A binder at this site has to satisfy the backbone hydrogen-bonding groups along a strand while covering greasy side chains that lie among charged ones. The target is a response regulatory domain-containing protein from a Planctomycetota bacterium, and the binder is a nanobody. All structures and binding effects here are computational predictions, with no experimental measurements behind them.

Target sequence: MKILIIDDDEELIDVLEDLLKTDHEVTCFNDPLKAWEHYQENQDFNVVITDFMMPKLRGDALIAKIFELTPNQSFIVISGFFTKQFTDILKISNAYIQMIKKPLDLFELEKALDSISKIR

Starting nanobody: QVQLQESGGGLVAAGGSLRLSCAASGNTFNIRVTGWYRQAPGKERELVASITSDGGTNYADSVKGRFTISRDNAKNTVYLAMASLKPEDTAVYYCAANLLYYSVSLLEDEELWDYWGQGTQVTVSS

Folding the sequences together gives this model.
């Protein structure tokens, strides 16, 4: 799959890229504004993996921007904390969103990616 | 708005079987995950089983091999088939629904579920 990853934690990005690039085409950003600029020029991604709490542009705001441009885009949101308030914000877009809690369990990530690969 | 209604609870002898139903009504098209919780007297609620809209299932270790979760999309109904019932399965069973897909570790947080049923009693006699 073609995967876009956005997380301001560069160490996590390096781990995710190394894990996923064996079987997938991976594009990474640690700056959500740069990721948005890239997405406006290239929307050819099967999944966007984003953190929720990021400086400059939160993951929910990033999802809303992408959804407006590409309504069928699938997402994985990874966060150390999920509250009802945060998850309620994500439901506004009605996008296909998989939620994964940090610290990241590779089994849960693989299940989410497998589920997304079957959307067609 | 979604409403969930459980049914199928009752009294059963150990080793017996029951099938619980969770009928959903209202704006059901955006339900992504449905789960069954149970709460025994004096205990916290625990997630027993879950099923996603695309058919993925998960079970608590205590019920694997004995319980089966399934769905009938035409009826907007999720079932929990319970076999080889034990007295420790005695609890109020609750249906819950989520509008997002959550990893299993997140589904165990009962505060994240969007809708809850009122519960149905299951009593397993020795």
């Amino acid at each position: 799959m073609k995967i876009l990853i956005i997380d301001d934690d560069e160490e996590l990005i390096d781990v995710l890229e190394d894990l996923l690039k064996t079987d997938h085409e991976v594009t990474c950003f640690n700056d959500p504004l740069k990721a948005w600029e890239h997405y406006q020029e290239n929307q050819d991604f099967n999944v966007v993996i984003t953190d929720f709490m990021m400086p400059k542009l939160r993951g929910d705001a990033l999802i809303a921007k992408i959804f407006e441009l590409t309504p069928n885009q699938s997402f994985i949101v990874i966060s150390g904390f999920f509250t009802k308030q945060f998850t309620d914000i994500l439901k506004i877009s009605n996008a296909y969103i998989q939620m994964i809690k940090k610290p990241l369990d590779l089994f849960e990530l693989e299940k989410a990616l497998d589920s997304i690969s079957k959307i067609r | 708005q979604v409403q969930l209604q459980e049914s199928g609870g009752g009294l059963v002898a150990a080793g017996g079987s029951l099938r619980l139903s969770c009928a959903a009504s209202g704006n059901t098209f955006n339900i992504r995950v449905t789960g069954w919780y149970r709460q025994a007297p004096g205990k916290e609620r625990e997630l027993v089983a879950s099923i996603t809209s695309d058919g993925g299932t998960n079970y608590a270790d205590s019920v694997k091999g004995r319980f089966t979760i399934s769905r009938d999309n035409a009826k907007n109904t999720v079932y929990l088939a319970m076999a080889s019932l034990k007295p420790e399965d005695t609890a109020v069973y609750y249906c819950a629904a989520n509008l997002l897909y959550y990893s299993v570790s997140l589904l165990e947080d009962e505060e994240l579920w969007d809708y809850w049923g009122q519960g149905t009693q299951v009593t397993v006699s020795s």

Numbering runs sequentially along each chain, without an antibody scheme. The nanobody engages through its third binding loop, CDR3. Its Tyr101 and Ser103 pair backbone to backbone with the target strand running from Ile97 to Lys101. On one side, binder Leu99, Leu100 and Tyr102 cover the target helix bearing Thr87 and Lys91. Binder Leu106 and Leu112 rest on target Phe82, and binder Asp114 forms salt bridges with target Lys84 and Lys91.

In round 1, the L99F/Y101W/D114G variant should bind less tightly than the running best, the starting design. The binder's Leu99 and Asp114 both meet target Lys91, while its Tyr101 lies on target Tyr96, Ile97 and Gln98. The swaps add bulk and remove the salt bridges, and either could hurt. The variant has no reliable pose, so its new contacts are unknown.

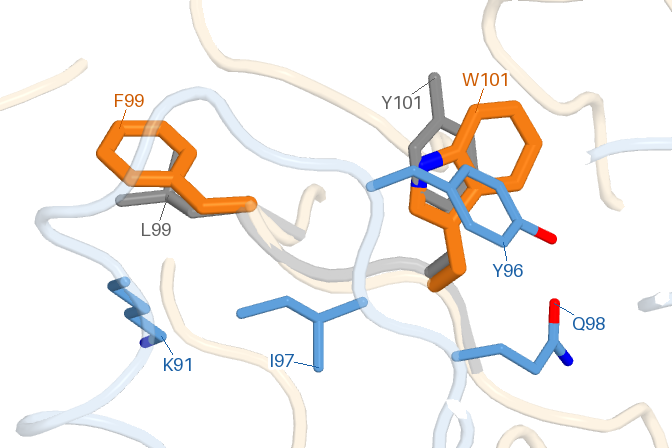
Y101W and L99F near target Lys91, Tyr96, Ile97 and Gln98, with old side chains gray, new ones orange and target residues blue. The close-ups each come from a single predicted structure, whose polar contacts are dashed; only those that persist from model to model count as bonds in the text.

Adding Y101E/S103T in round 2 should make binding weaker. Both swaps affect binder residues that pair with the target strand, and no dependable pose emerges. Glutamate gives up the ring that covers target Tyr96, while threonine adds a branch where serine fits against target Ile100 and Glu108.

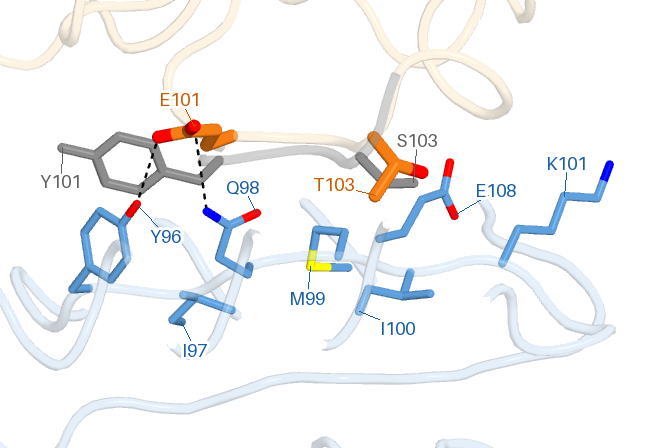
Y101E and S103T beside target Tyr96 through Lys101 and Glu108.

In round 3, the binder bearing Y101E/S103T/L112F is predicted to underperform the running best. Binder Leu112 touches target Phe82 and Thr83, where a ring could in principle stack. The pose is again uncertain: phenylalanine does not rescue the other swaps, though its own effect remains hidden.

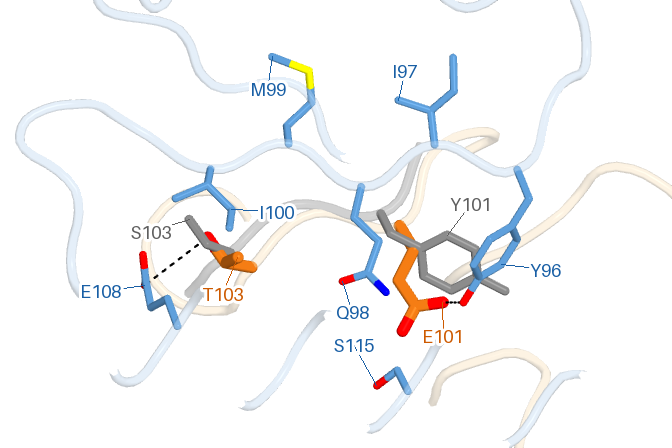
Y101E and S103T with target Tyr96 through Ile100 and Glu108.

For round 4, consider D54N/L106K/D114K. Relative to the running best, predicted affinity is lowered. Binder Asp54, in CDR2, only grazes the target, but Leu106 nestles among target Phe82, Met99, Ile100 and Lys101. Lysine there would bring charge into a greasy patch, and lysine at binder position 114 would face the target lysines that aspartate attracts. Both are plausible costs, with no trustworthy pose to check them against.

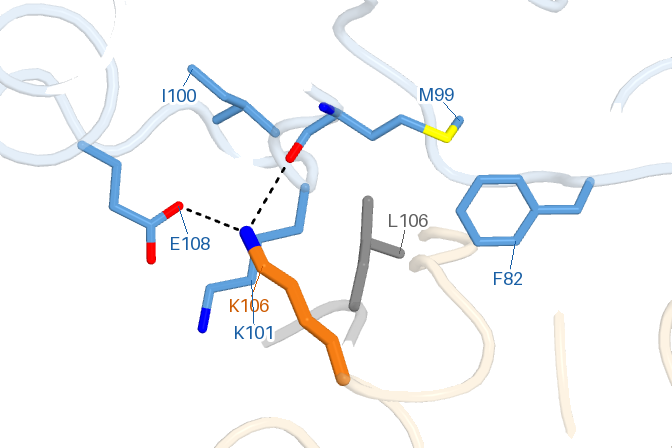
L106K among target Phe82, Met99, Ile100 and Lys101.

The Y101F/S105K variant of round 5 should bind about as well as the running best, and is not kept. Binder Phe101 retains the backbone pairing and the packing on target Tyr96 and Gln98, suggesting that the tyrosine hydroxyl is dispensable. Binder Lys105 loses serine's hydrogen bonds to target Glu108 and merely brushes it. Placing opposite charges near each other does not guarantee a salt bridge.

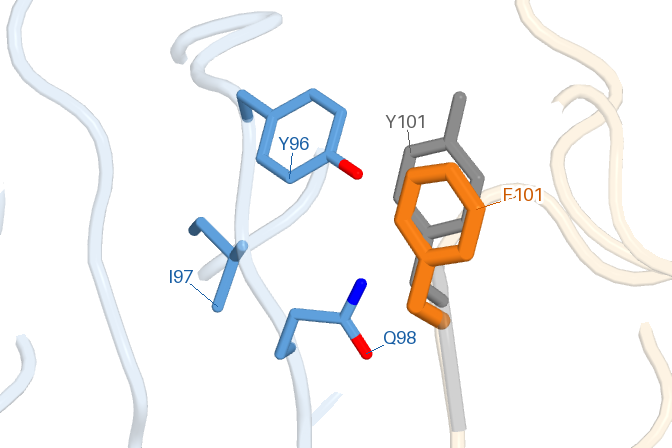
Y101F against target Tyr96, Ile97 and Gln98.

Adding R32Q/S103G/D114L in round 6 should weaken binding, and leaves the pose unresolved. Binder Arg32, in CDR1, hardly reaches target Asn94, so the other swaps are likelier causes. Glycine may loosen the segment paired with target Met99, and leucine cannot replace aspartate's salt bridges.

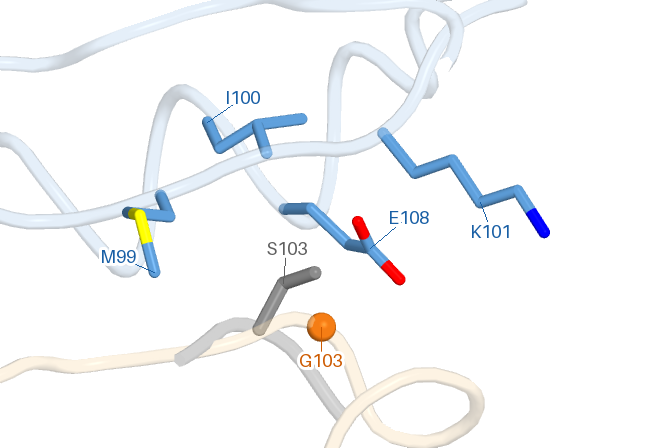
S103G near target Met99, Ile100, Lys101 and Glu108.

In round 7, the binder bearing F29S/R32K/Y101R is predicted to outperform the running best by a wide margin, and replaces it. Binder Arg101 still lies on target Tyr96 and Gln98, as its long side chain allows. It keeps the backbone pairing with target Met99, loses that with Ile97, and gains a hydrogen bond from its backbone to Gln98.

The surrounding loop also adjusts. Binder Leu100 reaches target Leu90, the backbone of binder Trp113 bonds to target Lys84, and binder Tyr102 stops packing on target Thr87. Binder Asp114 no longer sits close to the like-charged target Asp88. Neither CDR1 replacement makes steady contact, so arginine is the natural explanation, but its contribution is not isolated.

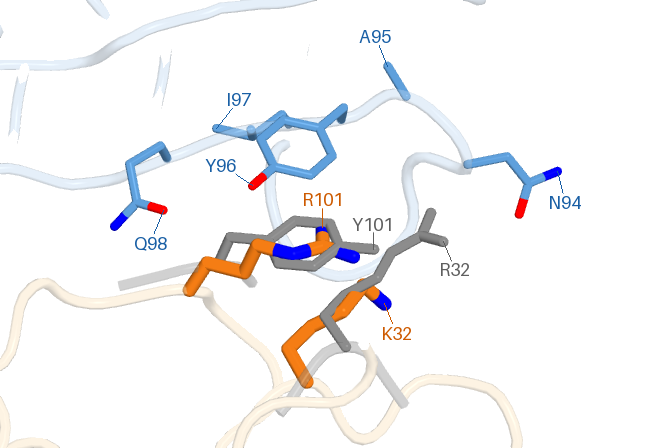
Y101R and R32K near target Asn94 through Gln98.

For round 8, consider L99Q/R101N/Y102W. Predicted affinity falls below that of the new running best. Binder Gln99 still leans on target Lys91, and binder Trp102 adds target Thr87 to tyrosine's contacts with Phe82 and Met99. Binder Asn101 keeps the backbone hydrogen bonds but no longer covers target Tyr96. That lost reach may matter, although the swaps cannot be separated.

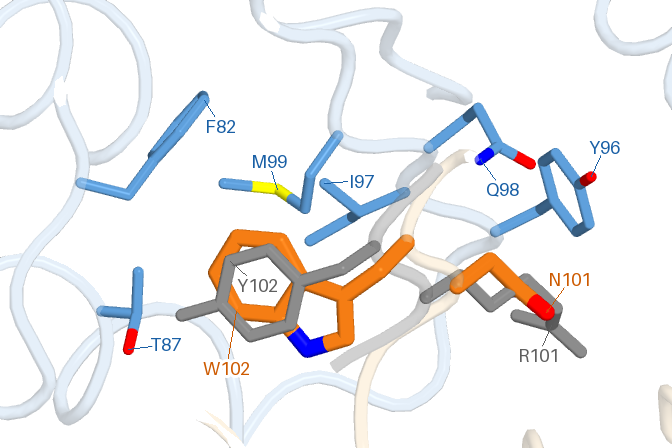
R101N and Y102W with target Phe82, Thr87 and Tyr96 through Met99.

The N30S/V104N/D109N variant of round 9 should bind about as well as the running best, which stays in place. Binder positions 30 and 109 have no lasting target contact before or after, and position 104 only skims target Glu108 as either valine or asparagine.

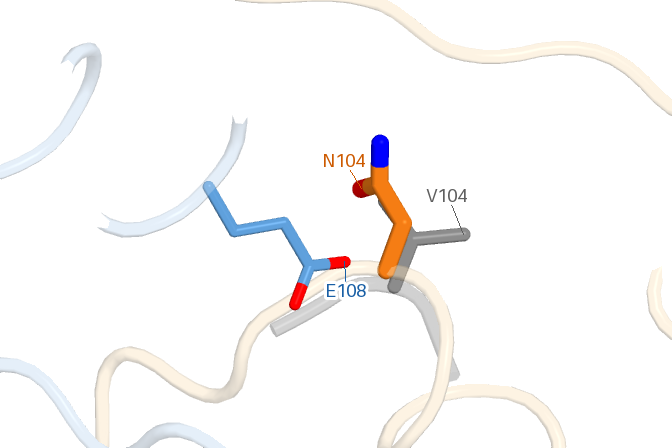
V104N beside target Glu108.

Adding L100V/Y102L/L112Y in round 10 should make binding much weaker, and no convincing pose remains. Binder Leu100 spans target Thr87, Leu90, Lys91 and Met99, while binder Tyr102 and Leu112 share target Phe82. Shortening the first, removing the ring from the second and enlarging the third probably spoils the fit. Hydrophobic side chains need suitable shapes too.

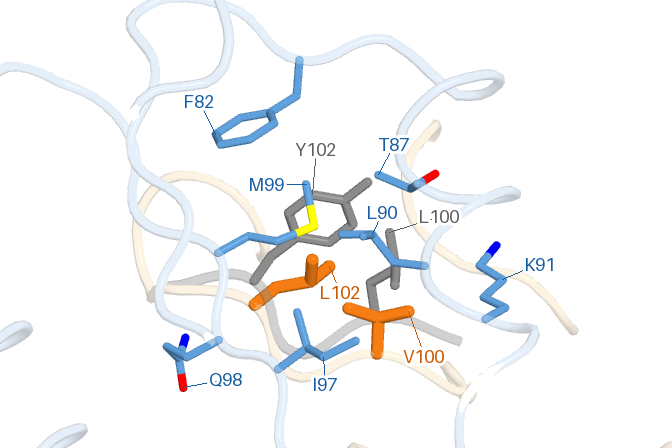
L100V and Y102L near target Phe82, Thr87, Leu90, Lys91 and Met99.

In round 11, the binder bearing V104N/D109N is predicted to perform like the running best, and is set aside. Binder Asn104 again just grazes target Glu108, and Asn109 makes no steady contact. Comparison with round 9 suggests that N30S also matters little.

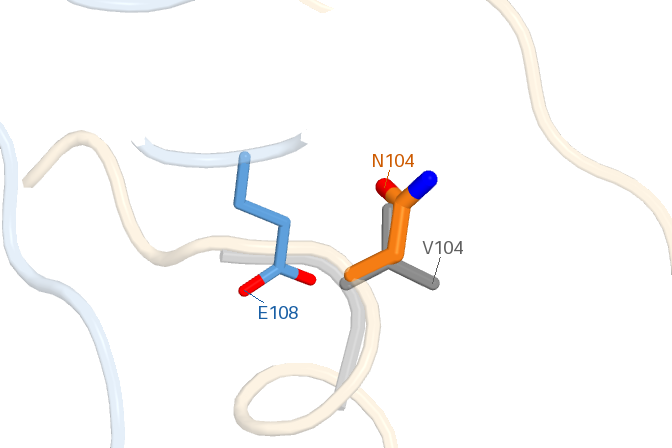
V104N and target Glu108.

For round 12, consider Y102F/S103P/V104I. Predicted affinity drops sharply, with no reliable pose. Phenylalanine keeps the ring that meets target Phe82 and Met99, and isoleucine alters a marginal contact. Proline is the main suspect: it lacks the backbone NH used in strand pairing, here with target Met99, and the hydroxyl with which binder Ser103 bonds to target Glu108.

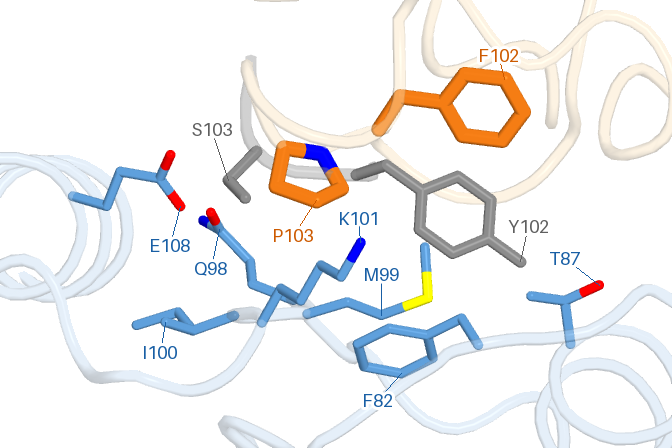
S103P and Y102F near target Phe82, Met99, Ile100 and Glu108.

The N98L/V104N/S105P variant of round 13 should bind more tightly than the running best, and is carried forward. Binder Leu98, like the asparagine before it, has no steady contact, and Asn104 stays marginal. Pro105 lightly touches target Lys101, where serine brushed both Lys101 and Glu108. Binder Ser103 trades its hydrogen bond to target Glu108 for one to the Lys101 backbone, and binder Leu106 leaves target Met99.

These contacts do not readily explain the gain. V104N has appeared in neutral variants, which points toward the other swaps. Proline may stiffen the loop just beyond the paired segment.

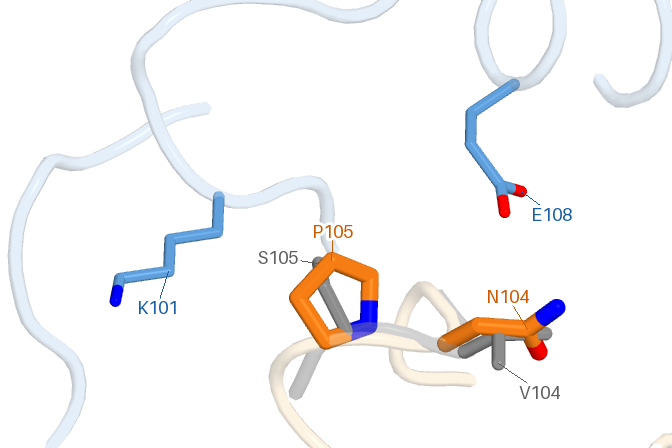
S105P and V104N near target Lys101 and Glu108.

Adding Y102W/L112W/D114E in round 14 should weaken binding greatly, leaving the pose undetermined. Binder Tyr102 and Leu112 both press on target Phe82, and binder Asp114 pairs with target Lys91. Trp102 is accommodated in round 8, so it alone may not explain this result. Two tryptophans could crowd the same patch, and the longer glutamate could misplace the charge.

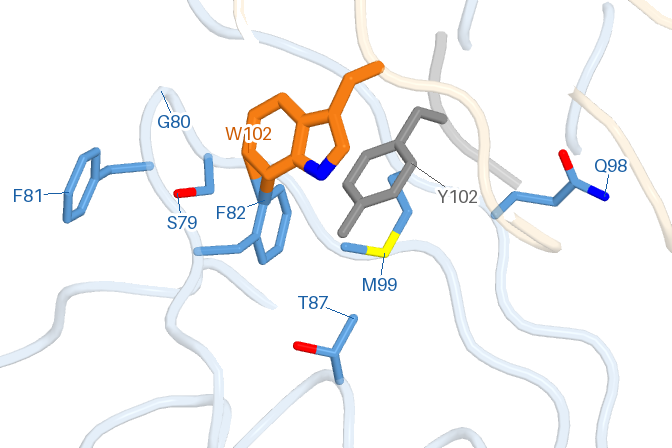
Y102W near target Phe81, Phe82, Thr87 and Met99.

In round 15, the binder bearing V33I/E111Y is predicted to outperform the running best, and is kept. Binder Glu111 barely reaches target Lys84, whereas Tyr111 hydrogen-bonds to the backbone of target Phe82. Binder Ser103 now bonds to target Gln98 instead of the Lys101 backbone. Tyrosine plausibly adds an anchor, but an indirect effect of binder Ile33, which makes no steady contact, cannot be excluded.

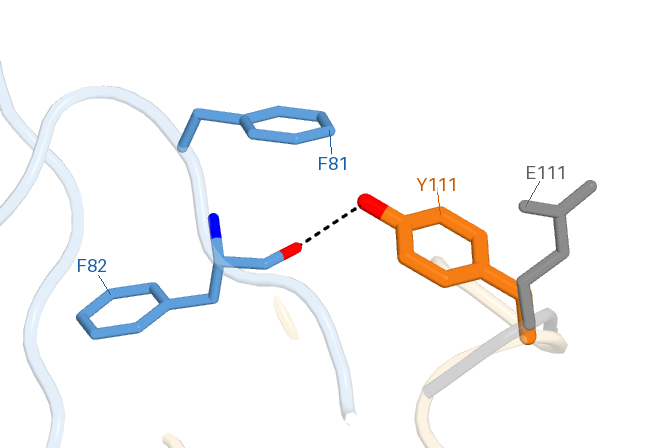
E111Y beside target Phe81 and Phe82.

The overall best design combines F29S/R32K/Y101R, N98L/V104N/S105P and V33I/E111Y. It has a confidently modelled interface and is predicted to bind far better than the start.

Its sequence: QVQLQESGGGLVAAGGSLRLSCAASGNTSNIKITGWYRQAPGKERELVASITSDGGTNYADSVKGRFTISRDNAKNTVYLAMASLKPEDTAVYYCAALLLRYSNPLLEDEYLWDYWGQGTQVTVSS

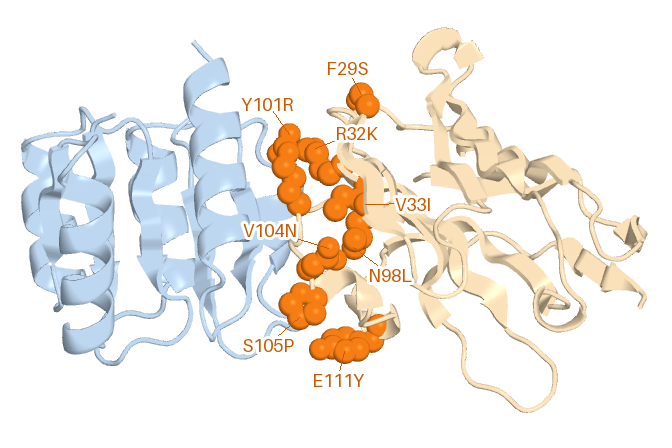
The whole final complex, with the target pale blue, the binder pale orange and side chains that differ from the start as orange spheres.

The predictions favor a CDR3 that pairs with the backbone of target Met99 through binder positions 101 and 103. Position 101 seems to want a side chain that reaches across target Tyr96 and Gln98, with arginine in the best designs, and position 103 a small serine. Around this pairing, they favor leucines at binder positions 99 and 100 against the target helix, and Tyr102, Leu106 and Leu112 around target Phe82. At the edges, they favor binder Asp114 opposite target Lys91, Tyr111 bonding to the target Phe82 backbone, and Pro105 against target Lys101.

They disfavor combinations that put proline, glycine or threonine at binder position 103, place glutamate, asparagine or tryptophan at 101, introduce charge at 106, enlarge Leu112 or replace Asp114. Because every round changes several residues, these preferences are inferred from groups of swaps.